The surface that this binder covers is a mixed patch of strands and loops on DNA topoisomerase III from Cytophagales, one of the enzymes that cut and rejoin DNA strands to change their topology. The chain shown may be only one domain of it. The patch is greasy in places, with leucine, valine, isoleucine and proline side chains exposed, but lysines, an arginine and a histidine sit among them, and its strands offer backbone groups for hydrogen bonding. Every structure and every outcome described here comes from a computer model; nothing has been tested at the bench.

The target chain: MAVEKTEKAPAADMVLTCPRCKQGQMLKGKTAFGCSRYREGCQFLVPFTIAGKTLTDKNIAQLLQKGKTTKLKGFVSHKTGNKFEAALTINPEGKVVIQFD

The starting binder, a 64-residue minibinder: NNEIEVNDLFIEYIIEKFYEIKGKKISKEMGSKIFEKYPHIFFEYSDEEIAKKIVKLVEKDFGL

Here is the predicted structure of the unmutated complex.
């Protein structure tokens, strides 16, 4: 269903339900996507930049819709400076984790 | 241990910025409390505003 006069809004931006509380909508903030129900206690948050890597909107949409991304390159350990590859996943508690082998 | 919680990165950011601004190193436990009380900081503010806001909130609510 086309709900807007403009085709500019990606479909993923229109229907991203918060994967943690399952009642809020994901909103794009200044530095992160957050749950619209954050004032009701849902603390789900996905930063645009994780471990030095700026996530694309497609990376974030995949995480929110499928509960995981593919393995992504370009992460940098803040403590060592070493680059690493990892997937982003949402664990059973509804928390976003960087998962690496 | 093959995973890192992304919220820990927010907490480390808070600790780092408090150190840069106030010259004091706060604990991970304190950083976690700040994040839990004000997660909206990362949602509502730009990067250039976040550091000053964190310091003001910490001083106001935690007496630091």

The binder meets this patch with two main elements. Its first strand and the start of helix 1 run along the target's V96, V97, I98 and F100, with the backbones of N2, I4 and V6 hydrogen bonding to the target's backbone. Farther along helix 1, F10 sits on the target's L45 and P47. Helix 2 brings F35 to L45, F43 into a pocket-like group including L27, G29, G34 and Y38, and E44 to Y38 and R39, where it forms a hydrogen bond and a salt bridge. Each variant below is built on the working design, which at first is this starting binder.

The first variant carries two swaps, M30I in helix 2 and D47E in helix 3. M30 has no lasting contact with the target, and D47 only grazes the target's T31. The variant is expected to be a stronger binder, so both swaps join the working design. Yet I30 still makes no steady contact and E47 touches T31 as lightly as before. E44 now also packs against the target's Y38, but the contacts don't really explain the gain or say which swap matters.

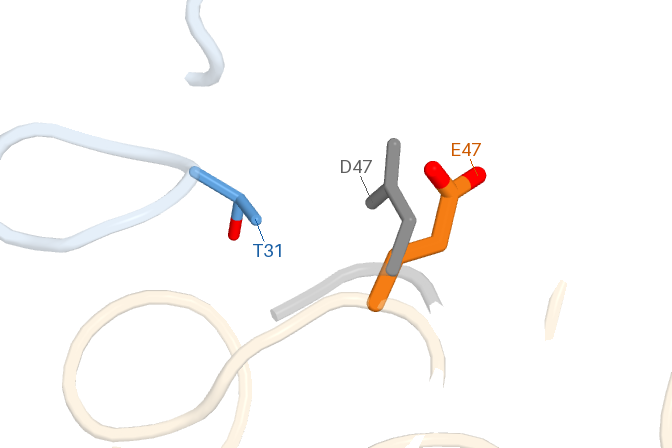
Close-up of D47E beside the target's T31, with the old side chain in gray, the new one in orange and the target in blue. Each close-up shows one of several predicted models, with close polar atoms joined by dashes; some don't hold up in repeat predictions, and the text doesn't count them.

Next comes F43L, in the middle of helix 2. F43 lies against the target's G29, A32, G34, Y38 and L45, while its backbone hydrogen bonds with that of K30. With leucine there, the design is expected to be a stronger binder, and L43 is carried forward. The new side chain keeps all those neighbors and adds F33, and the backbone bond stays. A likely reason is that this greasy spot needs a hydrophobic side chain but not an aromatic ring.

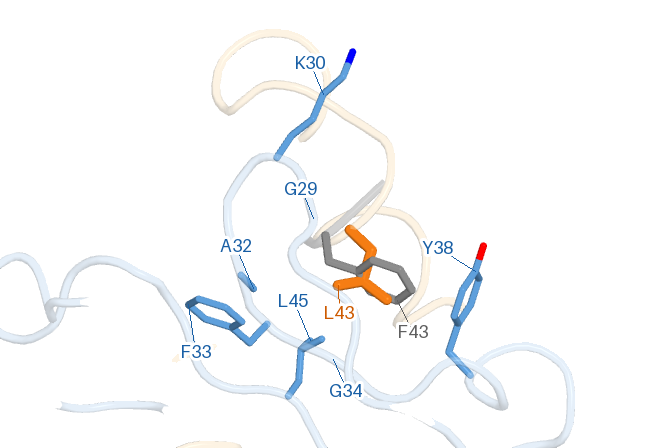
Close-up of F43L, with the target's G29, K30, A32, F33, G34, Y38 and L45.

E47A returns to helix 3 and replaces the glutamate that grazes the target's T31. The prediction barely moves: the variant is expected to bind about as well as the working design, which stays unchanged. A47 makes the same faint contact with T31. The acid probably contributes little here, since removing its charge and most of its length costs nothing noticeable.

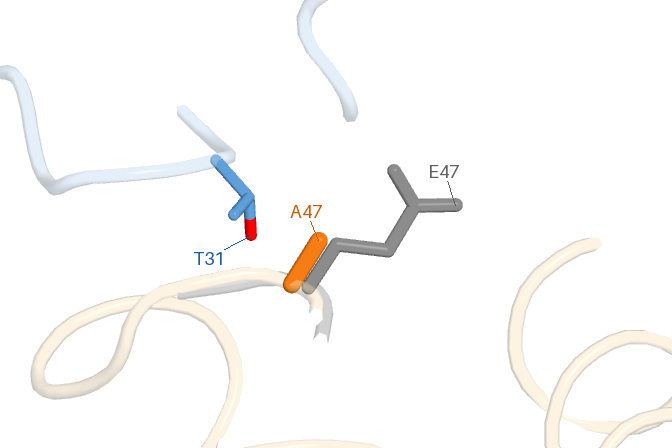
Close-up of E47A beside the target's T31.

Y45F removes a single hydroxyl from a loop residue of the binder. Y45 lightly touches the target's K30 and T31. No real change in binding is predicted, and Y45 is kept. F45 brushes the same two residues, which suggests that the hydroxyl isn't doing important work at this edge of the interface.

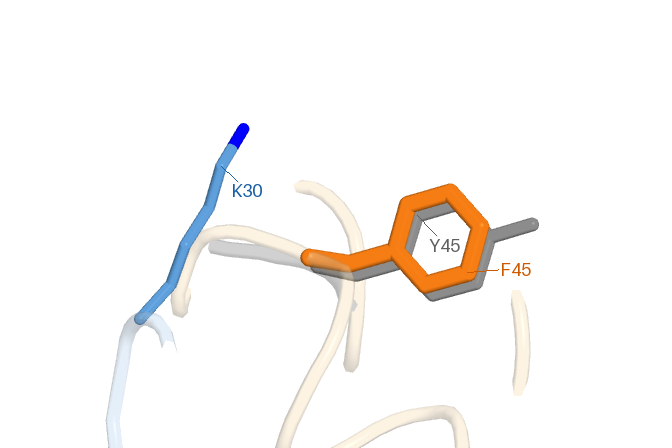
Close-up of Y45F beside the target's K30.

Two helix 2 swaps then arrive together, F35Y and L43F. F35 packs against the target's L45; L43 fills the greasy spot described above, so this second swap restores the original phenylalanine. The pair is expected to be a much weaker binder, and neither swap is kept. Y35 still packs on L45, while F43 loses its contacts with F33 and Y38, and E5 of the binder now lies near the target's E93, a like charge. The loss of contacts around residue 43 fits the earlier preference for leucine, but the size of the drop isn't explained, and the two swaps can't be separated.

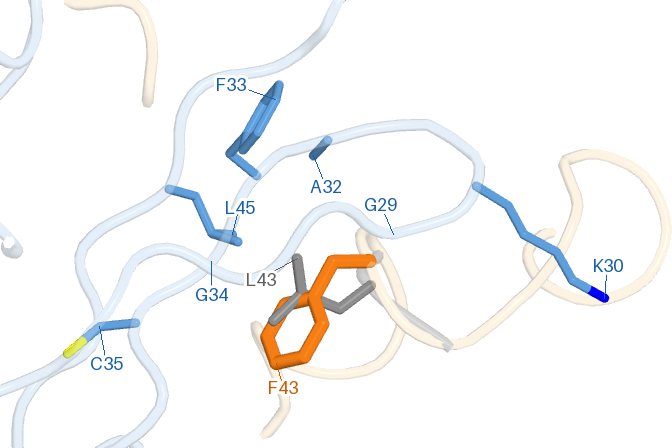
Close-up of L43F, with the target's G29, K30, A32, F33, G34, C35 and L45.

F35V tests position 35 by itself, trading the ring that packs on the target's L45 for a small aliphatic side chain. Predicted binding is essentially level, and F35 remains in the working design. V35 no longer holds steady contact with the target, although the neighboring E36 now packs on Q43. Contact between residue 35 and L45 therefore seems dispensable, perhaps because other hydrophobic side chains already cover that leucine.

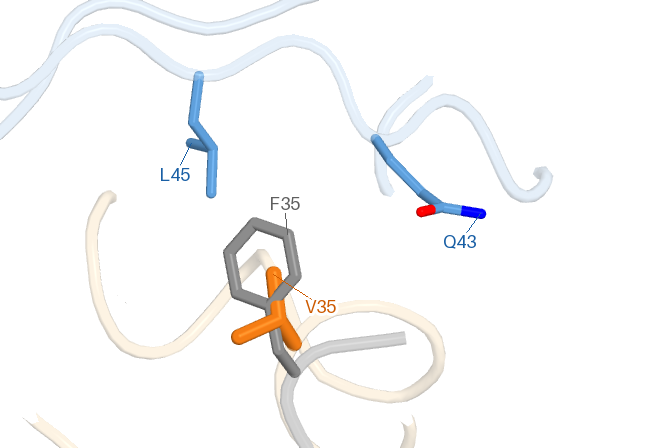
Close-up of F35V, with the target's Q43 and L45.

The same stretch of helix 2 changes again in a variant with F35H and E36V. F35 packs on the target's L45, and E36 makes slight contact with Q43. Again the variant is expected to match the working design, without replacing it. H35 only skims L45, V36 touches Q43 no more than E36 does, and a few contacts shift elsewhere. This corner appears tolerant of changes in both size and polarity.

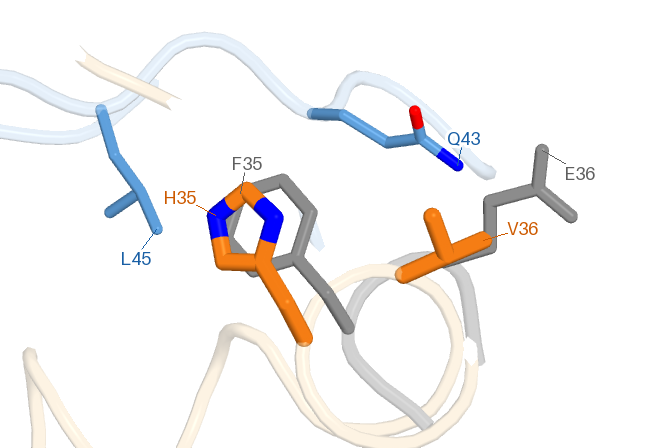
Close-up of F35H and E36V, with the target's Q43 and L45.

F10V moves to helix 1, where F10 lies across the target's L45 and P47. The smaller side chain is expected to make a stronger binder, so V10 enters the working design. It stays packed on L45 but gives up P47. Nearby, V6 packs on I50 and V97, and the side chain of N7 hydrogen bonds to the backbone of Q43. A compact aliphatic residue may be enough for L45 while leaving its neighbors room to settle.

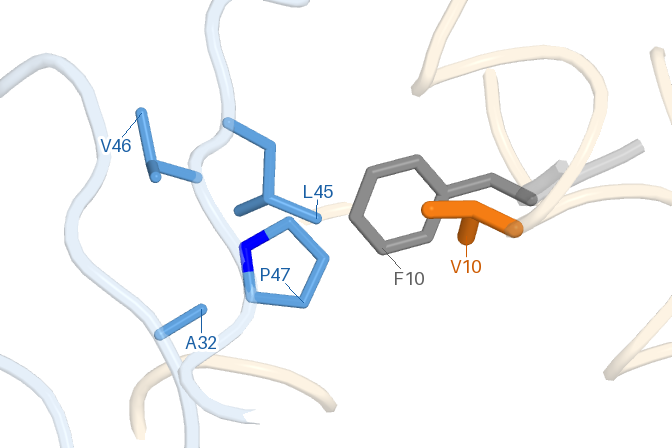
Close-up of F10V, with the target's A32, L45, V46 and P47.

In the next variant V6T is paired with E44M. V6 packs on the target's P47, I50, V96 and V97 and pairs its backbone with V96; E44 holds Y38 by a hydrogen bond and R39 by a salt bridge. Despite those losses at stake, the prediction is about even, and the working design keeps V6 and E44. T6 loses P47 but adds a side-chain hydrogen bond to the backbone of V96, while M44 only grazes K30. Threonine's mix of methyl and hydroxyl may offset part of what the pair gives up.

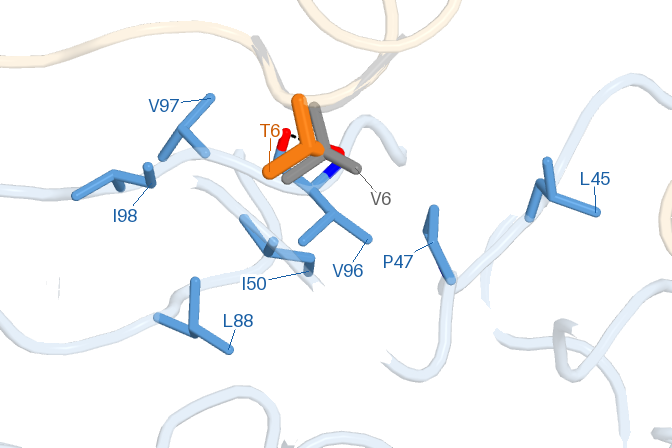
Close-up of V6T, with the target's L45, P47, I50, L88, V96, V97 and I98.

E5Q and F42D come as a pair from the two sides of the interface. E5, in the binder's strand, forms a salt bridge with the target's K95. F42, in helix 2, packs on L45, and its backbone hydrogen bonds to T31. This variant is expected to be a far weaker binder and is dropped. The model gives no trustworthy placement for either new side chain, so there are no new contacts to read. Losing the charge that answers K95 and putting an acid near greasy L45 are both plausible causes, not separable here.

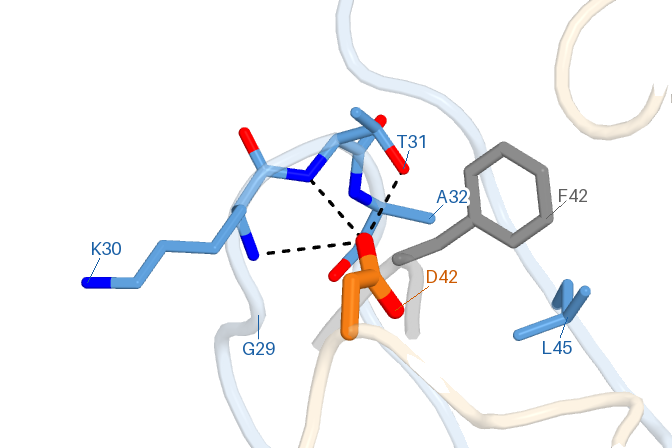
Close-up of F42D, with the target's G29, K30, T31, A32 and L45.

E5N and V6A change adjacent residues. E5 again offers its salt bridge to the target's K95, while V6 packs on P47, I50, V96 and V97. A much weaker binder is predicted, and the working design stands. N5 makes only faint contact with K95, V96 and V97, and A6 keeps its backbone bond to V96 but packs on that residue alone. The pair removes both a charge and a good deal of hydrophobic surface, so the blame can't be divided.

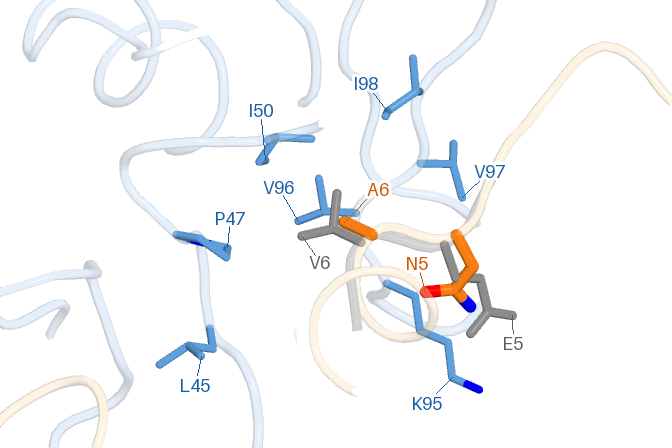
Close-up of V6A and E5N, with the target's L45, P47, I50, K95, V96, V97 and I98.

E5T puts the question to position 5 alone, again replacing the glutamate that is salt bridged to the target's K95. On its own this swap is expected to weaken binding greatly, and E5 stays. T5 still packs on K95 but has no charge to offer it, and the backbone bond between N2 and F100 is lost as well. The missing negative charge is the likeliest reason.

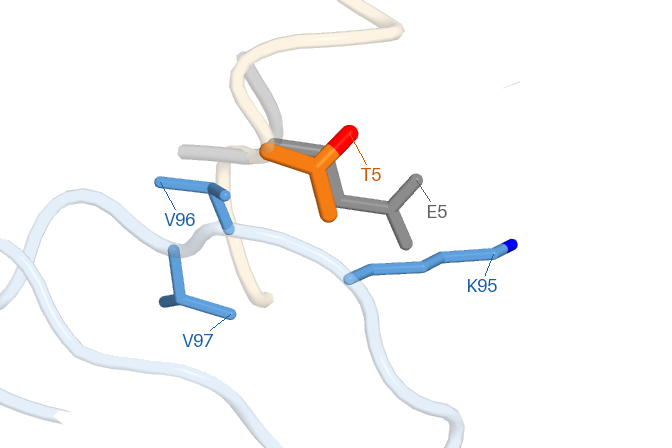
Close-up of E5T, with the target's K95, V96 and V97.

L9Q and I50E each place a more polar side chain where a hydrophobic one was. L9, in helix 1, lightly touches the target's I50, A51 and I98; the binder's own I50, in helix 3, packs on T31. Predicted binding falls sharply, and both original residues remain. Q9 still brushes the target's I50 and A51, and E50 even gains a hydrogen bond to T31 while packing on it. The direct contacts therefore don't account for the drop, though the loss of greasy surface may contribute.

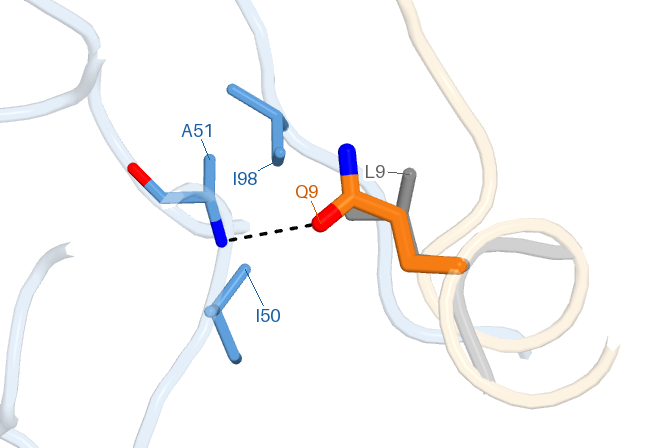
Close-up of L9Q, with the target's I50, A51 and I98.

S46D adds a negative charge to a binder loop, where S46 makes slight contact with the target's K30 and T31. The variant is expected to bind about equally well, and S46 is retained. D46 makes the same light contacts and forms no salt bridge with K30, so the added charge seems to find no firm partner.

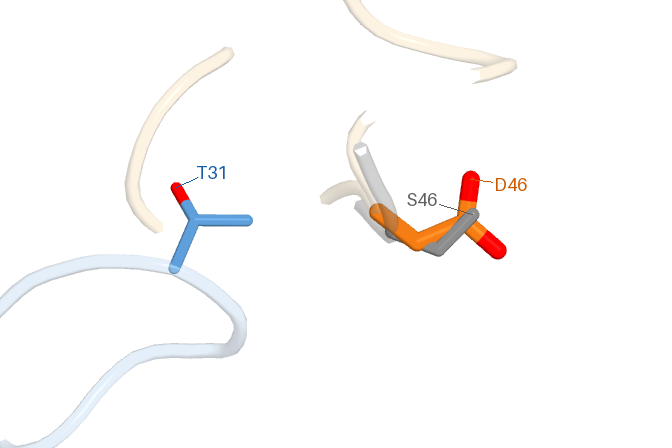
Close-up of S46D beside the target's T31.

I4V and V10E are tried together. I4 pairs its backbone with that of the target's I98 and packs on F100, while V10 packs on L45. The pair is expected to be a much weaker binder, and the working design keeps I4 and V10. V4 preserves both of I4's contacts, whereas E10 leaves L45 for P47, and the salt bridge from E44 to R39 disappears. A charge facing a greasy patch is the more suspect change, though no variant isolates it.

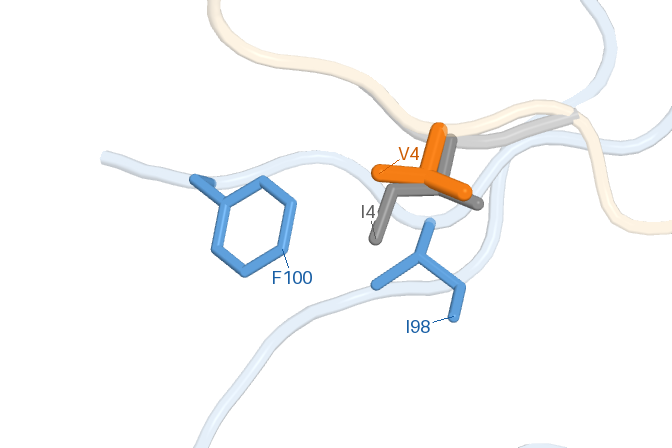
Close-up of I4V, with the target's I98 and F100.

K28F and P39I both fall in helix 2. K28 has no steady contact with the target, and P39 only skims Y38. The variant is expected to be a stronger binder, and both swaps are carried forward. F28 still makes no lasting contact, but I39 packs on the target's Q43 and L45. That added hydrophobic contact is a reasonable explanation, although F28 could also contribute in a way the contacts don't show.

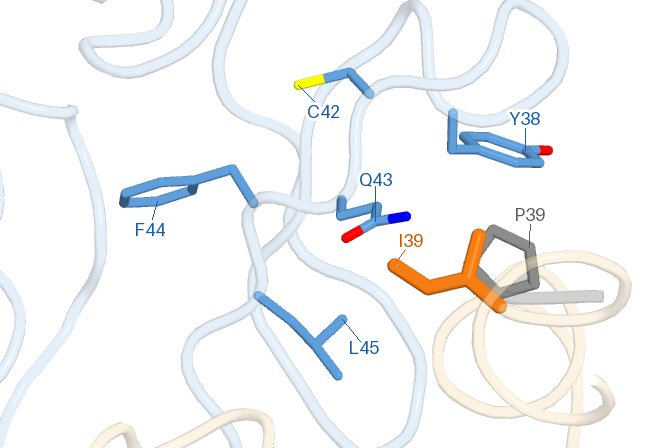
Close-up of P39I, with the target's Y38, C42, Q43, F44 and L45.

E16T and F42S shorten two side chains at once. E16, in helix 1, hydrogen bonds to and packs on the target's H78; F42 packs on L45, with its backbone bonded to T31. The prediction is a far weaker binder, and neither swap is kept. T16 loses H78 altogether, and S42 keeps the backbone bonds but not L45. The lost hydrophobic packing at 42 and the lost polar contact at 16 may both matter.

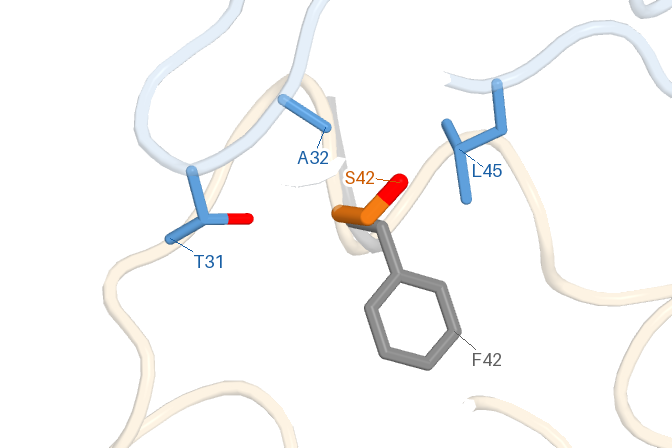
Close-up of F42S, with the target's T31, A32 and L45.

The working design at this point is the overall best, and it is expected to be a far stronger binder than the starting one. It carries M30I, D47E, F43L, F10V, K28F and P39I.

The final binder: NNEIEVNDLVIEYIIEKFYEIKGKKISFEIGSKIFEKYIHIFLEYSEEEIAKKIVKLVEKDFGL

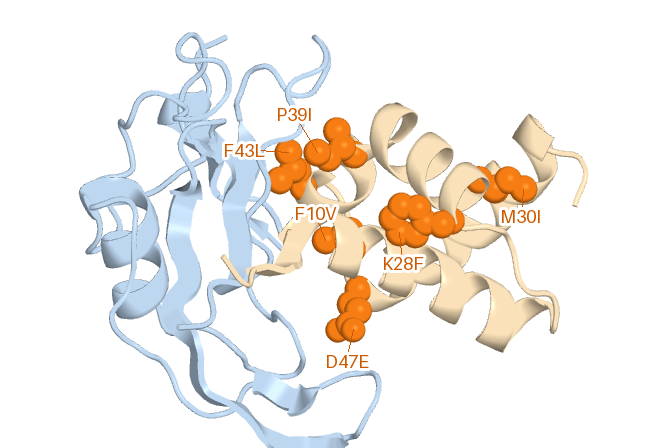
The whole final complex, with the target in pale blue, the binder in pale orange and the side chains that differ from the start as orange spheres.

What the predictions favor for this target is a hydrophobic center framed by a few well-placed charges. The clearest single requirement is a glutamate at binder position 5, facing the target's K95: threonine alone is costly there, and glutamine and asparagine do badly in pairs. Around the target's L45, moderate aliphatic side chains do well, with valine favored over phenylalanine at position 10 and leucine over phenylalanine at 43. Isoleucine at 39 looks helpful too, though it arrives together with F28. Phenylalanine at 42 appears worth keeping, since aspartate and serine both accompany steep predicted losses, each alongside another swap.

Along the strand, I4 and V6 combine backbone bonds with greasy contact. Threonine at 6 is tolerated in its pair, while alanine appears only in a poor one. E16 suits H78, but its worth isn't isolated, and E44's contacts with Y38 and R39 seem less essential than they look, because the variant without them holds level. Positions 35, 45, 46 and 47 accept several changes with little predicted effect, although tyrosine at 35 appears in one poor pair. The main things to avoid are losing the negative charge opposite K95 and, more tentatively, placing acids or small polar residues against L45 or trading away the hydrophobic side chains at 9 and 50.